# A Nanobody on the Strands of a DUF3324 Protein

The surface this nanobody covered was a stretch of beta strands and their adjoining loops, with charged side chains set among small and hydrophobic ones. It belonged to our target, a DUF3324 domain-containing protein from Enterococcus. Every structure and binding effect here was computed, and none was measured.

The target sequence: MKAILIRNSEKESSPNLKLKKAYADQSDGRNVIKANLQNPNASYMFGLTTSVEIYKKETKEPYLSIKKEKIDVAPNTNFDLLVPLEGKKLAPGHYQAVVKGAWKEKRWNLHTDFEITDDASGPIE

The starting nanobody: QLQLVESGGGLVQAGGSMRLSCAASRNIELKEVGWHRQAPGKQRELVAKILFDVPDYADSVKGRFTISRDNTKNTVYLQMNSLKVEDTAVYYCAAEVSPTGELYWGQGTQVTVSS

Predicted structure:
Amino acid sequence: MKAILIRNSEKESSPNLKLKKAYADQSDGRNVIKANLQNPNASYMFGLTTSVEIYKKETKEPYLSIKKEKIDVAPNTNFDLLVPLEGKKLAPGHYQAVVKGAWKEKRWNLHTDFEITDDASGPIE
Amino acid sequence: QLQLVESGGGLVQAGGSMRLSCAASRNIELKEVGWHRQAPGKQRELVAKILFDVPDYADSVKGRFTISRDNTKNTVYLQMNSLKVEDTAVYYCAAEVSPTGELYWGQGTQVTVSS
Repeated sequence: MKAILIRNSEKESSPNLKLKKAYADQSDGRNVIKANLQNPNASYMFGLTTSVEIYKKETKEPYLSIKKEKIDVAPNTNFDLLVPLEGKKLAPGHYQAVVKGAWKEKRWNLHTDFEITDDASGPIE
Repeated sequence: QLQLVESGGGLVQAGGSMRLSCAASRNIELKEVGWHRQAPGKQRELVAKILFDVPDYADSVKGRFTISRDNTKNTVYLQMNSLKVEDTAVYYCAAEVSPTGELYWGQGTQVTVSS
């Protein structure tokens, strides 16, 4: 007997994408900024296009940006978008990450604040 | 500072076609850019917008207008087909600029559709 009807809900009517946090970190020995996104939906998002723009909080000065196309995001998961520093040193201070997303006709414009402190690992030249 | 310059407007007969251009002074690849219009005596209204290469249209123009972009030229286009007298308005290009969310506007271009 198989009476499982959890999956017949109409969840596709309100797909969502969340920006959980942004922070400085390292990837393969290189300094990066990571923006952690979450797909809280019970279905895949195939072909997501996103961008991350980093601004200095106080001056609103643009600092770094990247665009990522054709991202496939698994259900009920989170993942990091990596923004390389391209040899720049990210000065301590307050920053804002702005993440835009587009998937089918859906759009997101998400933002979060974060701080860089002096205790971060030094950059790999 | 970001500047937007519209061009391509003018007079056209109903049923005709016209293409508007919005040239930006800076890179707009990551910006949502749109076309708005204001007919005499009416409020300015969104016509179409584009983020990356993903468009969104007002119902009144869907199927007749196409928004597109050429990032190598920092330019956004509005192709207007099957024009109606009701499409007569000043058309404005606008870009949403992070982090403030402030809209930057062009000066507008007149489109007049004659019957």

Numbering ran sequentially along each chain, without an antibody scheme. Each round made one mutation in the parent sequence, meaning the best design up to then.

## Round 1: L51S

In the L51S variant, the binder's predicted hold was far weaker. Leu51, in CDR2, had rested against target Lys100 and Arg107, whereas the serine variant could not be placed reliably. Leucine probably suited the hydrocarbon stems of those charged residues.

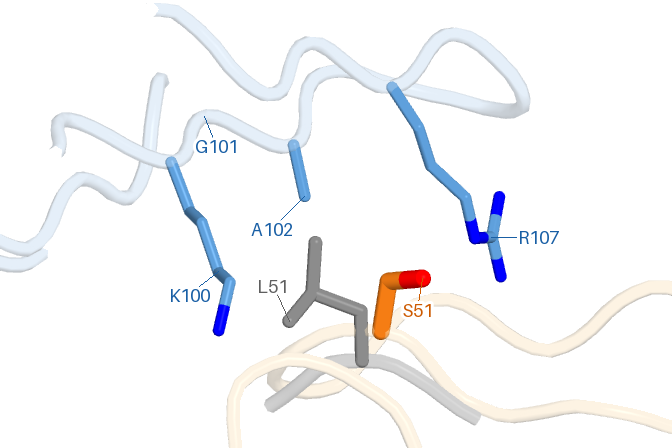
L51S overlaid on the parent's pose, with the old side chain gray, the new one orange, and target residues including Lys100 and Arg107 blue. These views use one predicted model apiece and draw its polar contacts as dashes; the text follows the consensus of the predictions, so the two can differ.

## Round 2: P99E

With P99E, the nanobody was expected to bind far worse. Pro99, in CDR3, had leaned on target Tyr55 and Lys60. Glutamate offered a charge complementary to that lysine, yet no dependable complex emerged, perhaps because proline's rigid ring had shaped the loop.

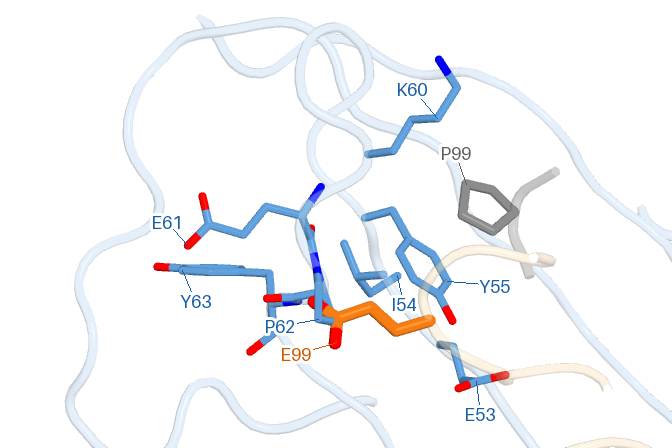
P99E overlaid on the parent's pose, near target Tyr55 and Lys60.

## Round 3: S98W

The S98W variant was predicted to bind far less avidly than the parent sequence. CDR3's Ser98 had nestled against target Tyr55 and Val98 and hydrogen-bonded to Lys100. Tryptophan left the binding arrangement uncertain, plausibly because it was too bulky.

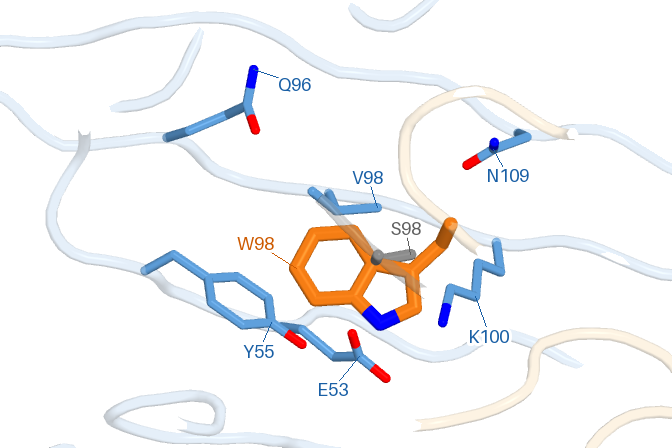
S98W among target Tyr55, Val98 and Lys100.

## Round 4: E96Y

The E96Y mutant's computed binding fell far below the parent's. Glu96 of CDR3 had formed a salt bridge with target Lys100, and with tyrosine no convincing orientation appeared. The large ring may have been hard to accommodate.

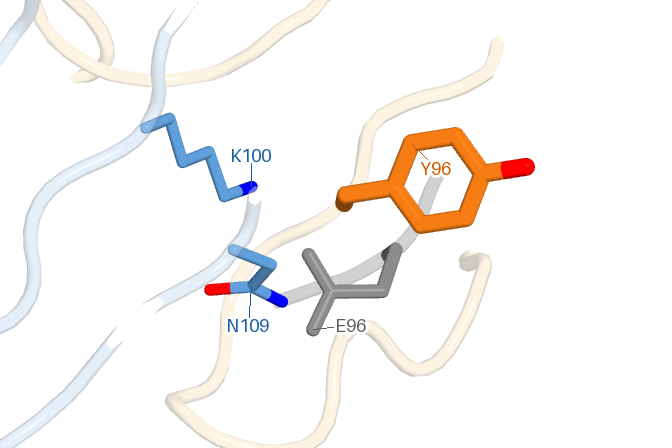
E96Y beside target Lys100 and Asn109.

## Round 5: K31D

In the K31D variant, the modelled grip was stronger. CDR1's Lys31 had made a salt bridge with target Glu53 and a hydrogen bond to Tyr55. Aspartate surrendered both and put a like charge near Glu53. Binder Glu32 and Glu96 also lost their salt bridges, while binder Asp53 approached the similarly charged target Glu69. These contacts did not explain the gain, but K31D joined the parent sequence.

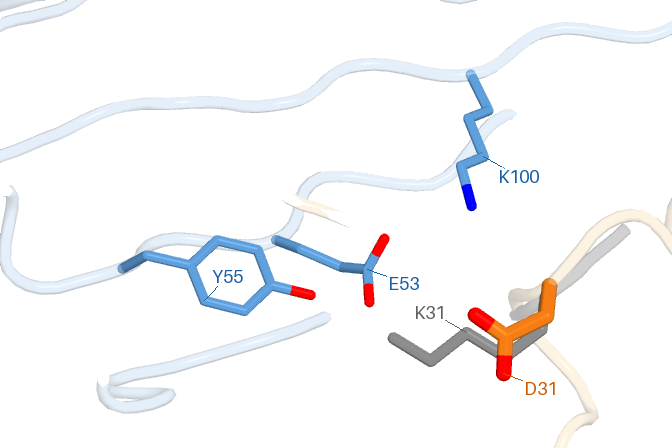
K31D near target Glu53, Tyr55 and Lys100.

## Round 6: P55T

Given P55T, the nanobody was expected to bind about equally well. CDR2's Pro55 had hydrogen-bonded through its backbone to target Arg107. Threonine only grazed that arginine, but binder Glu32 regained its salt bridge to it, possibly compensating. The mutation was not kept.

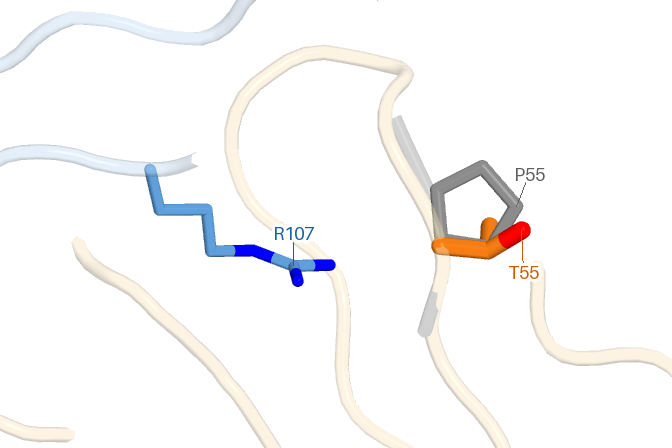
P55T beside target Arg107.

## Round 7: P99H

The P99H variant was predicted to bind much less avidly than its parent. Histidine touched and hydrogen-bonded to target Tyr55 but lost proline's contact with Lys60. Binder Ser98 also stopped packing against target Tyr55 and Val98, suggesting a displaced CDR3.

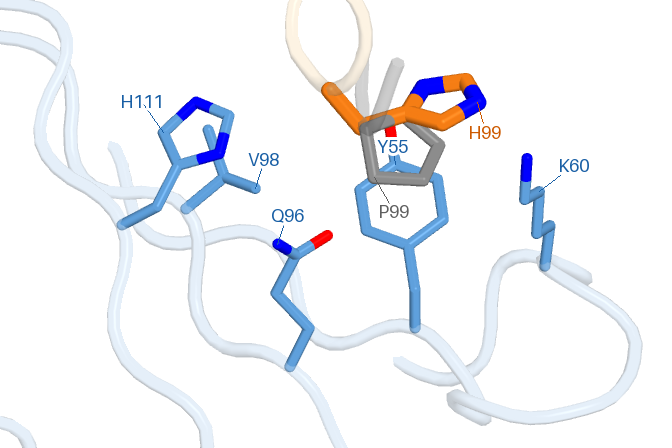
P99H near target Tyr55, Lys60 and Val98.

## Round 8: F52Q

For the F52Q mutant, computed binding was far poorer. CDR2's Phe52 had spread across target Thr49, Thr50, Ser51, Lys67, Lys100, Gly101 and Ala102. Glutamine packed only against Thr49 and hydrogen-bonded to the Thr50 backbone, apparently a poor exchange for a broad aromatic face.

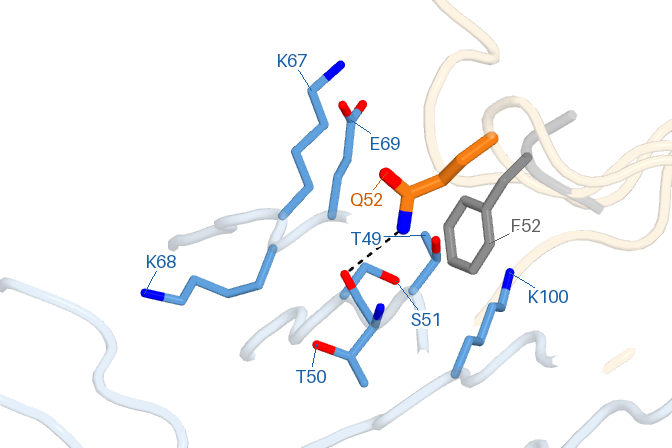
F52Q among target Thr49, Thr50, Ser51 and Lys67.

## Round 9: P99S

In the P99S variant, the predicted hold was weaker. Serine kept proline's contact with target Tyr55 but not Lys60, and binder Ser98 left target Val98. Small size alone did not seem to satisfy this CDR3 position.

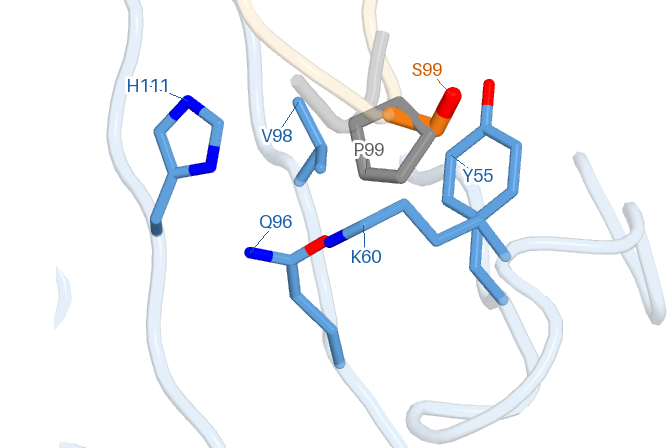
P99S near target Tyr55, Lys60 and Val98.

## Round 10: S98Y

With S98Y, the nanobody was expected to bind far worse. Tyrosine lay against target Val98, Lys100 and Asn109, with hydrogen bonds to Asn109 and, through backbone, Tyr55. However, serine's hydrogen bond to target Lys100 disappeared. Together with tryptophan's result, this suggested that a small polar residue fitted better.

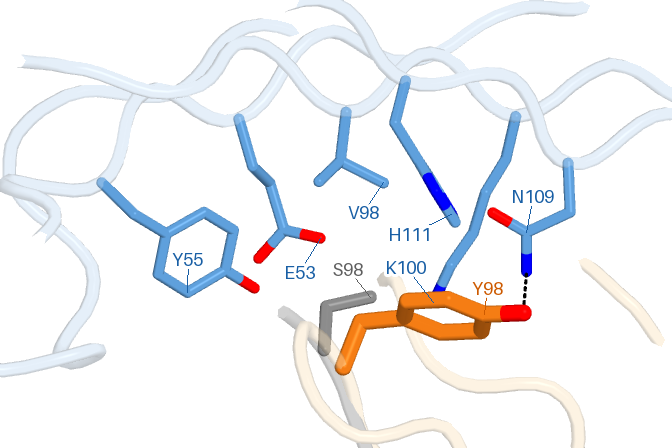
S98Y among target Tyr55, Val98, Lys100 and Asn109.

## Round 11: D56H

The D56H variant was predicted to bind about as well as the parent sequence, which stayed in place. Aspartate and histidine alike merely brushed target Arg107 from CDR2. That arginine lost packing with binder Val54 and its bond to Pro55 but paired with Glu32, perhaps an even trade.

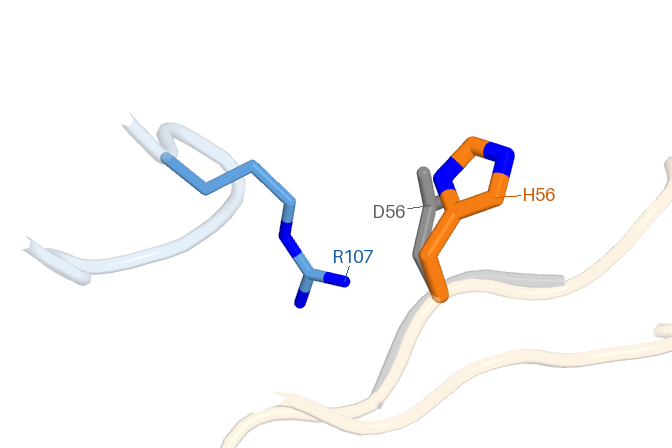
D56H beside target Arg107.

## Round 12: L30K

The L30K mutant's computed binding dropped sharply. CDR1's Leu30 had sat against target Ser51, Glu53 and Lys67, with a backbone hydrogen bond to Lys100. Lysine kept most of this and hydrogen-bonded to target Ser65, but lost Lys67. New salt bridges elsewhere apparently could not replace leucine's hydrophobic fit.

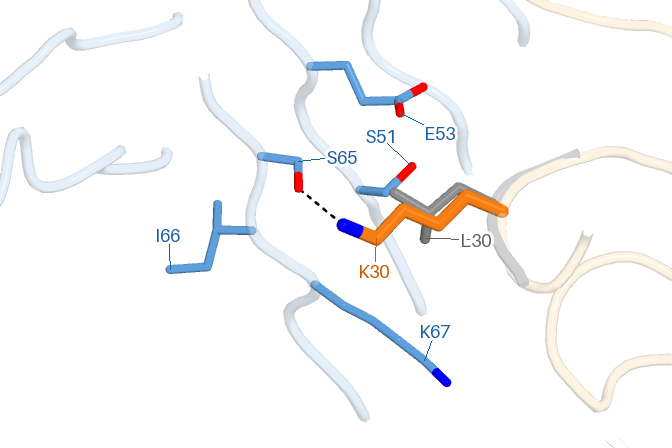
L30K among target Ser51, Glu53, Ser65 and Lys67.

## Round 13: V54M

In the V54M variant, the modelled hold was stronger. Methionine, in CDR2, retained valine's contact with target Ala102 and its backbone hydrogen bond to Arg107. It no longer packed against that arginine, which now formed a salt bridge with binder Asp56. The flexible, unbranched side chain may have made room for this pairing. V54M joined K31D in the parent sequence.

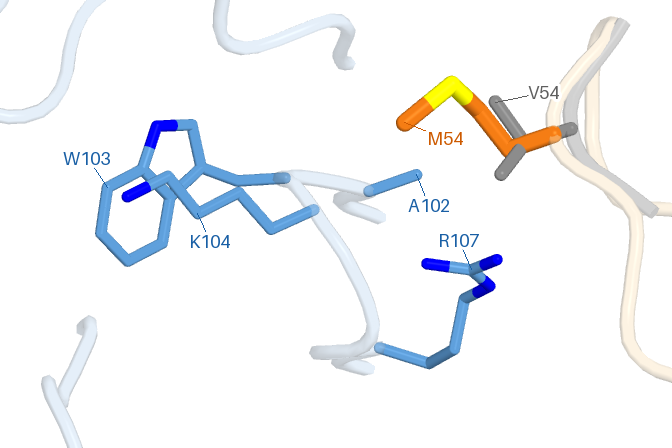
V54M near target Ala102, Trp103, Lys104 and Arg107.

## Round 14: E29Y

Given E29Y, the nanobody was expected to bind worse. CDR1's Glu29 had formed a salt bridge with target Lys67. Tyrosine still touched and hydrogen-bonded to that lysine, so the missing negative charge was the likely cost.

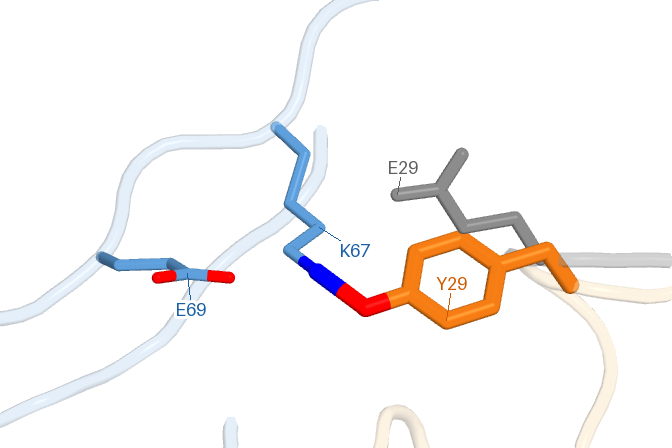
E29Y beside target Lys67 and Glu69.

## Round 15: P55T

The P55T variant, now carrying Met54, was predicted to bind about as well as its parent and was set aside. Proline's backbone bond to target Arg107 again gave way to a salt bridge from binder Glu32. Binder Lys49 also brought a like charge against that arginine, and Leu51 left target Lys100, with little apparent net effect.

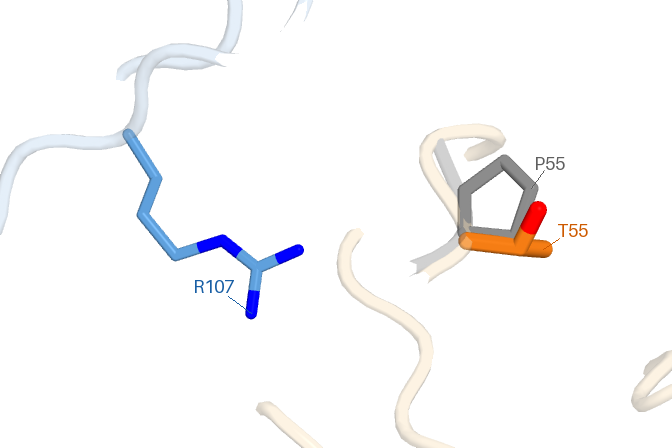
P55T next to target Arg107.

## Round 16: P99F

For the P99F mutant, computed binding fell below the parent's. Phenylalanine preserved proline's contacts with target Tyr55 and Lys60 and added Gln96, but binder Thr100 came away from Lys60. Loop shape seemed to matter more than added contact.

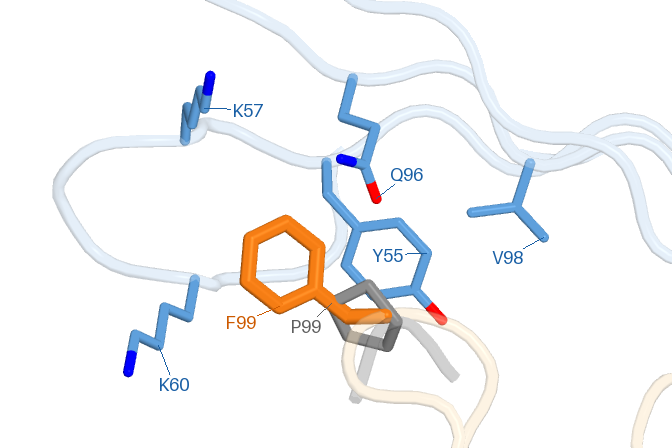
P99F near target Tyr55, Lys60 and Gln96.

## Round 17: L30Q

In the L30Q variant, the predicted grip was far weaker. Glutamine kept leucine's contacts with target Ser51, Glu53 and Lys100 but, like lysine, lost Lys67. The salt bridge between binder Asp56 and target Arg107 also vanished. Both polar replacements pointed to a need for hydrophobic packing here.

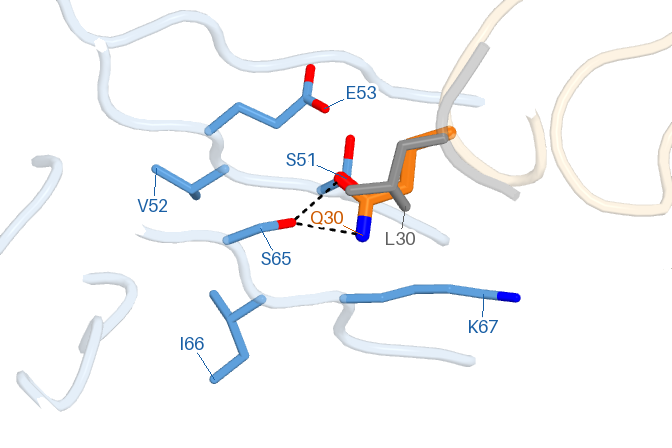
L30Q among target Ser51, Glu53 and Lys67.

## Round 18: E96N

With E96N, the nanobody was expected to bind about equally well, and the parent sequence stood. Glu96 by now only skimmed target Lys100 and Asn109, and asparagine scarcely reached Lys100. With the salt bridge already gone, the charge probably contributed little.

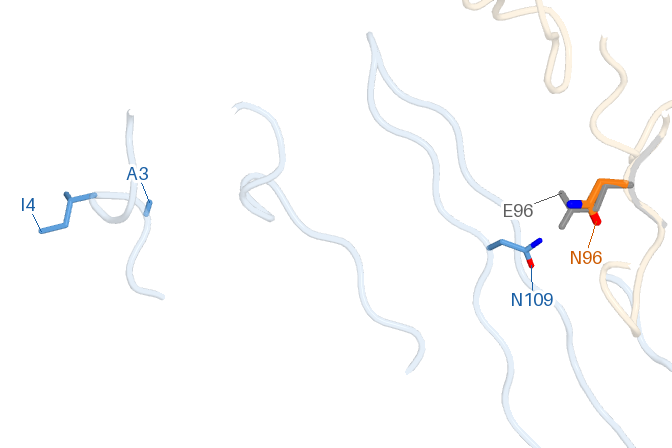
E96N shown with target Ala3, Ile4 and Asn109.

## Round 19: P99W

The P99W variant was predicted to bind less avidly than the parent sequence. Tryptophan kept proline's contact with target Tyr55, but both it and binder Thr100 lost Lys60. New hydrogen bonds from binder Glu96 and Ser98 apparently could not make up for an altered CDR3 fit.

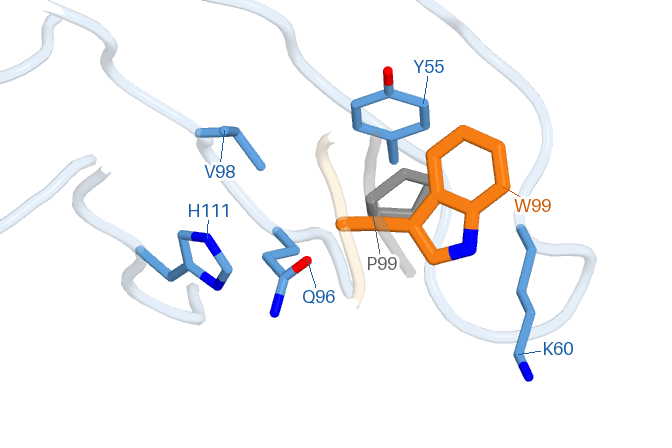
P99W near target Tyr55, Lys60 and Gln96.

## What this target wanted

The best design overall carried K31D and V54M. It was predicted to bind better than the starting nanobody, with a confidently modelled interface.

Its sequence: QLQLVESGGGLVQAGGSMRLSCAASRNIELDEVGWHRQAPGKQRELVAKILFDMPDYADSVKGRFTISRDNTKNTVYLQMNSLKVEDTAVYYCAAEVSPTGELYWGQGTQVTVSS

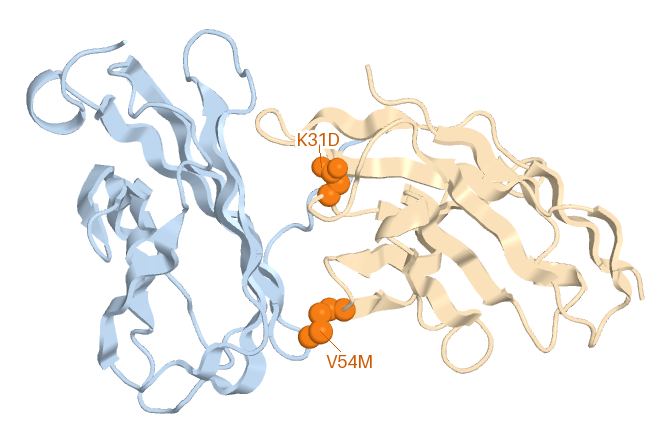
The final complex, with the target pale blue, the binder pale orange, and the K31D and V54M side chains as orange spheres.

So what did the predictions favor? They favored a hydrophobic center on the binder: aromatic Phe52 across the strands, Leu30 reaching target Lys67, and Leu51 against target Lys100 and Arg107. In CDR3, they preferred small, polar Ser98 bonded to target Lys100, and rigid Pro99 against target Tyr55 and Lys60.

Around that center, they favored a negative charge at binder position 29 facing target Lys67, methionine at 54 beside target Ala102, and, for unclear reasons, aspartate at 31. Binder positions 55, 56 and 96 tolerated threonine, histidine and asparagine respectively, though the last two were tested only where no salt bridge was at stake.

The predictions argued against polar replacements at binder positions 30, 51 and 52, bulky aromatics at 96 and 98, and every tested substitute for Pro99. An extra hydrogen bond or salt bridge was seldom a reason to give up a side chain that already fitted.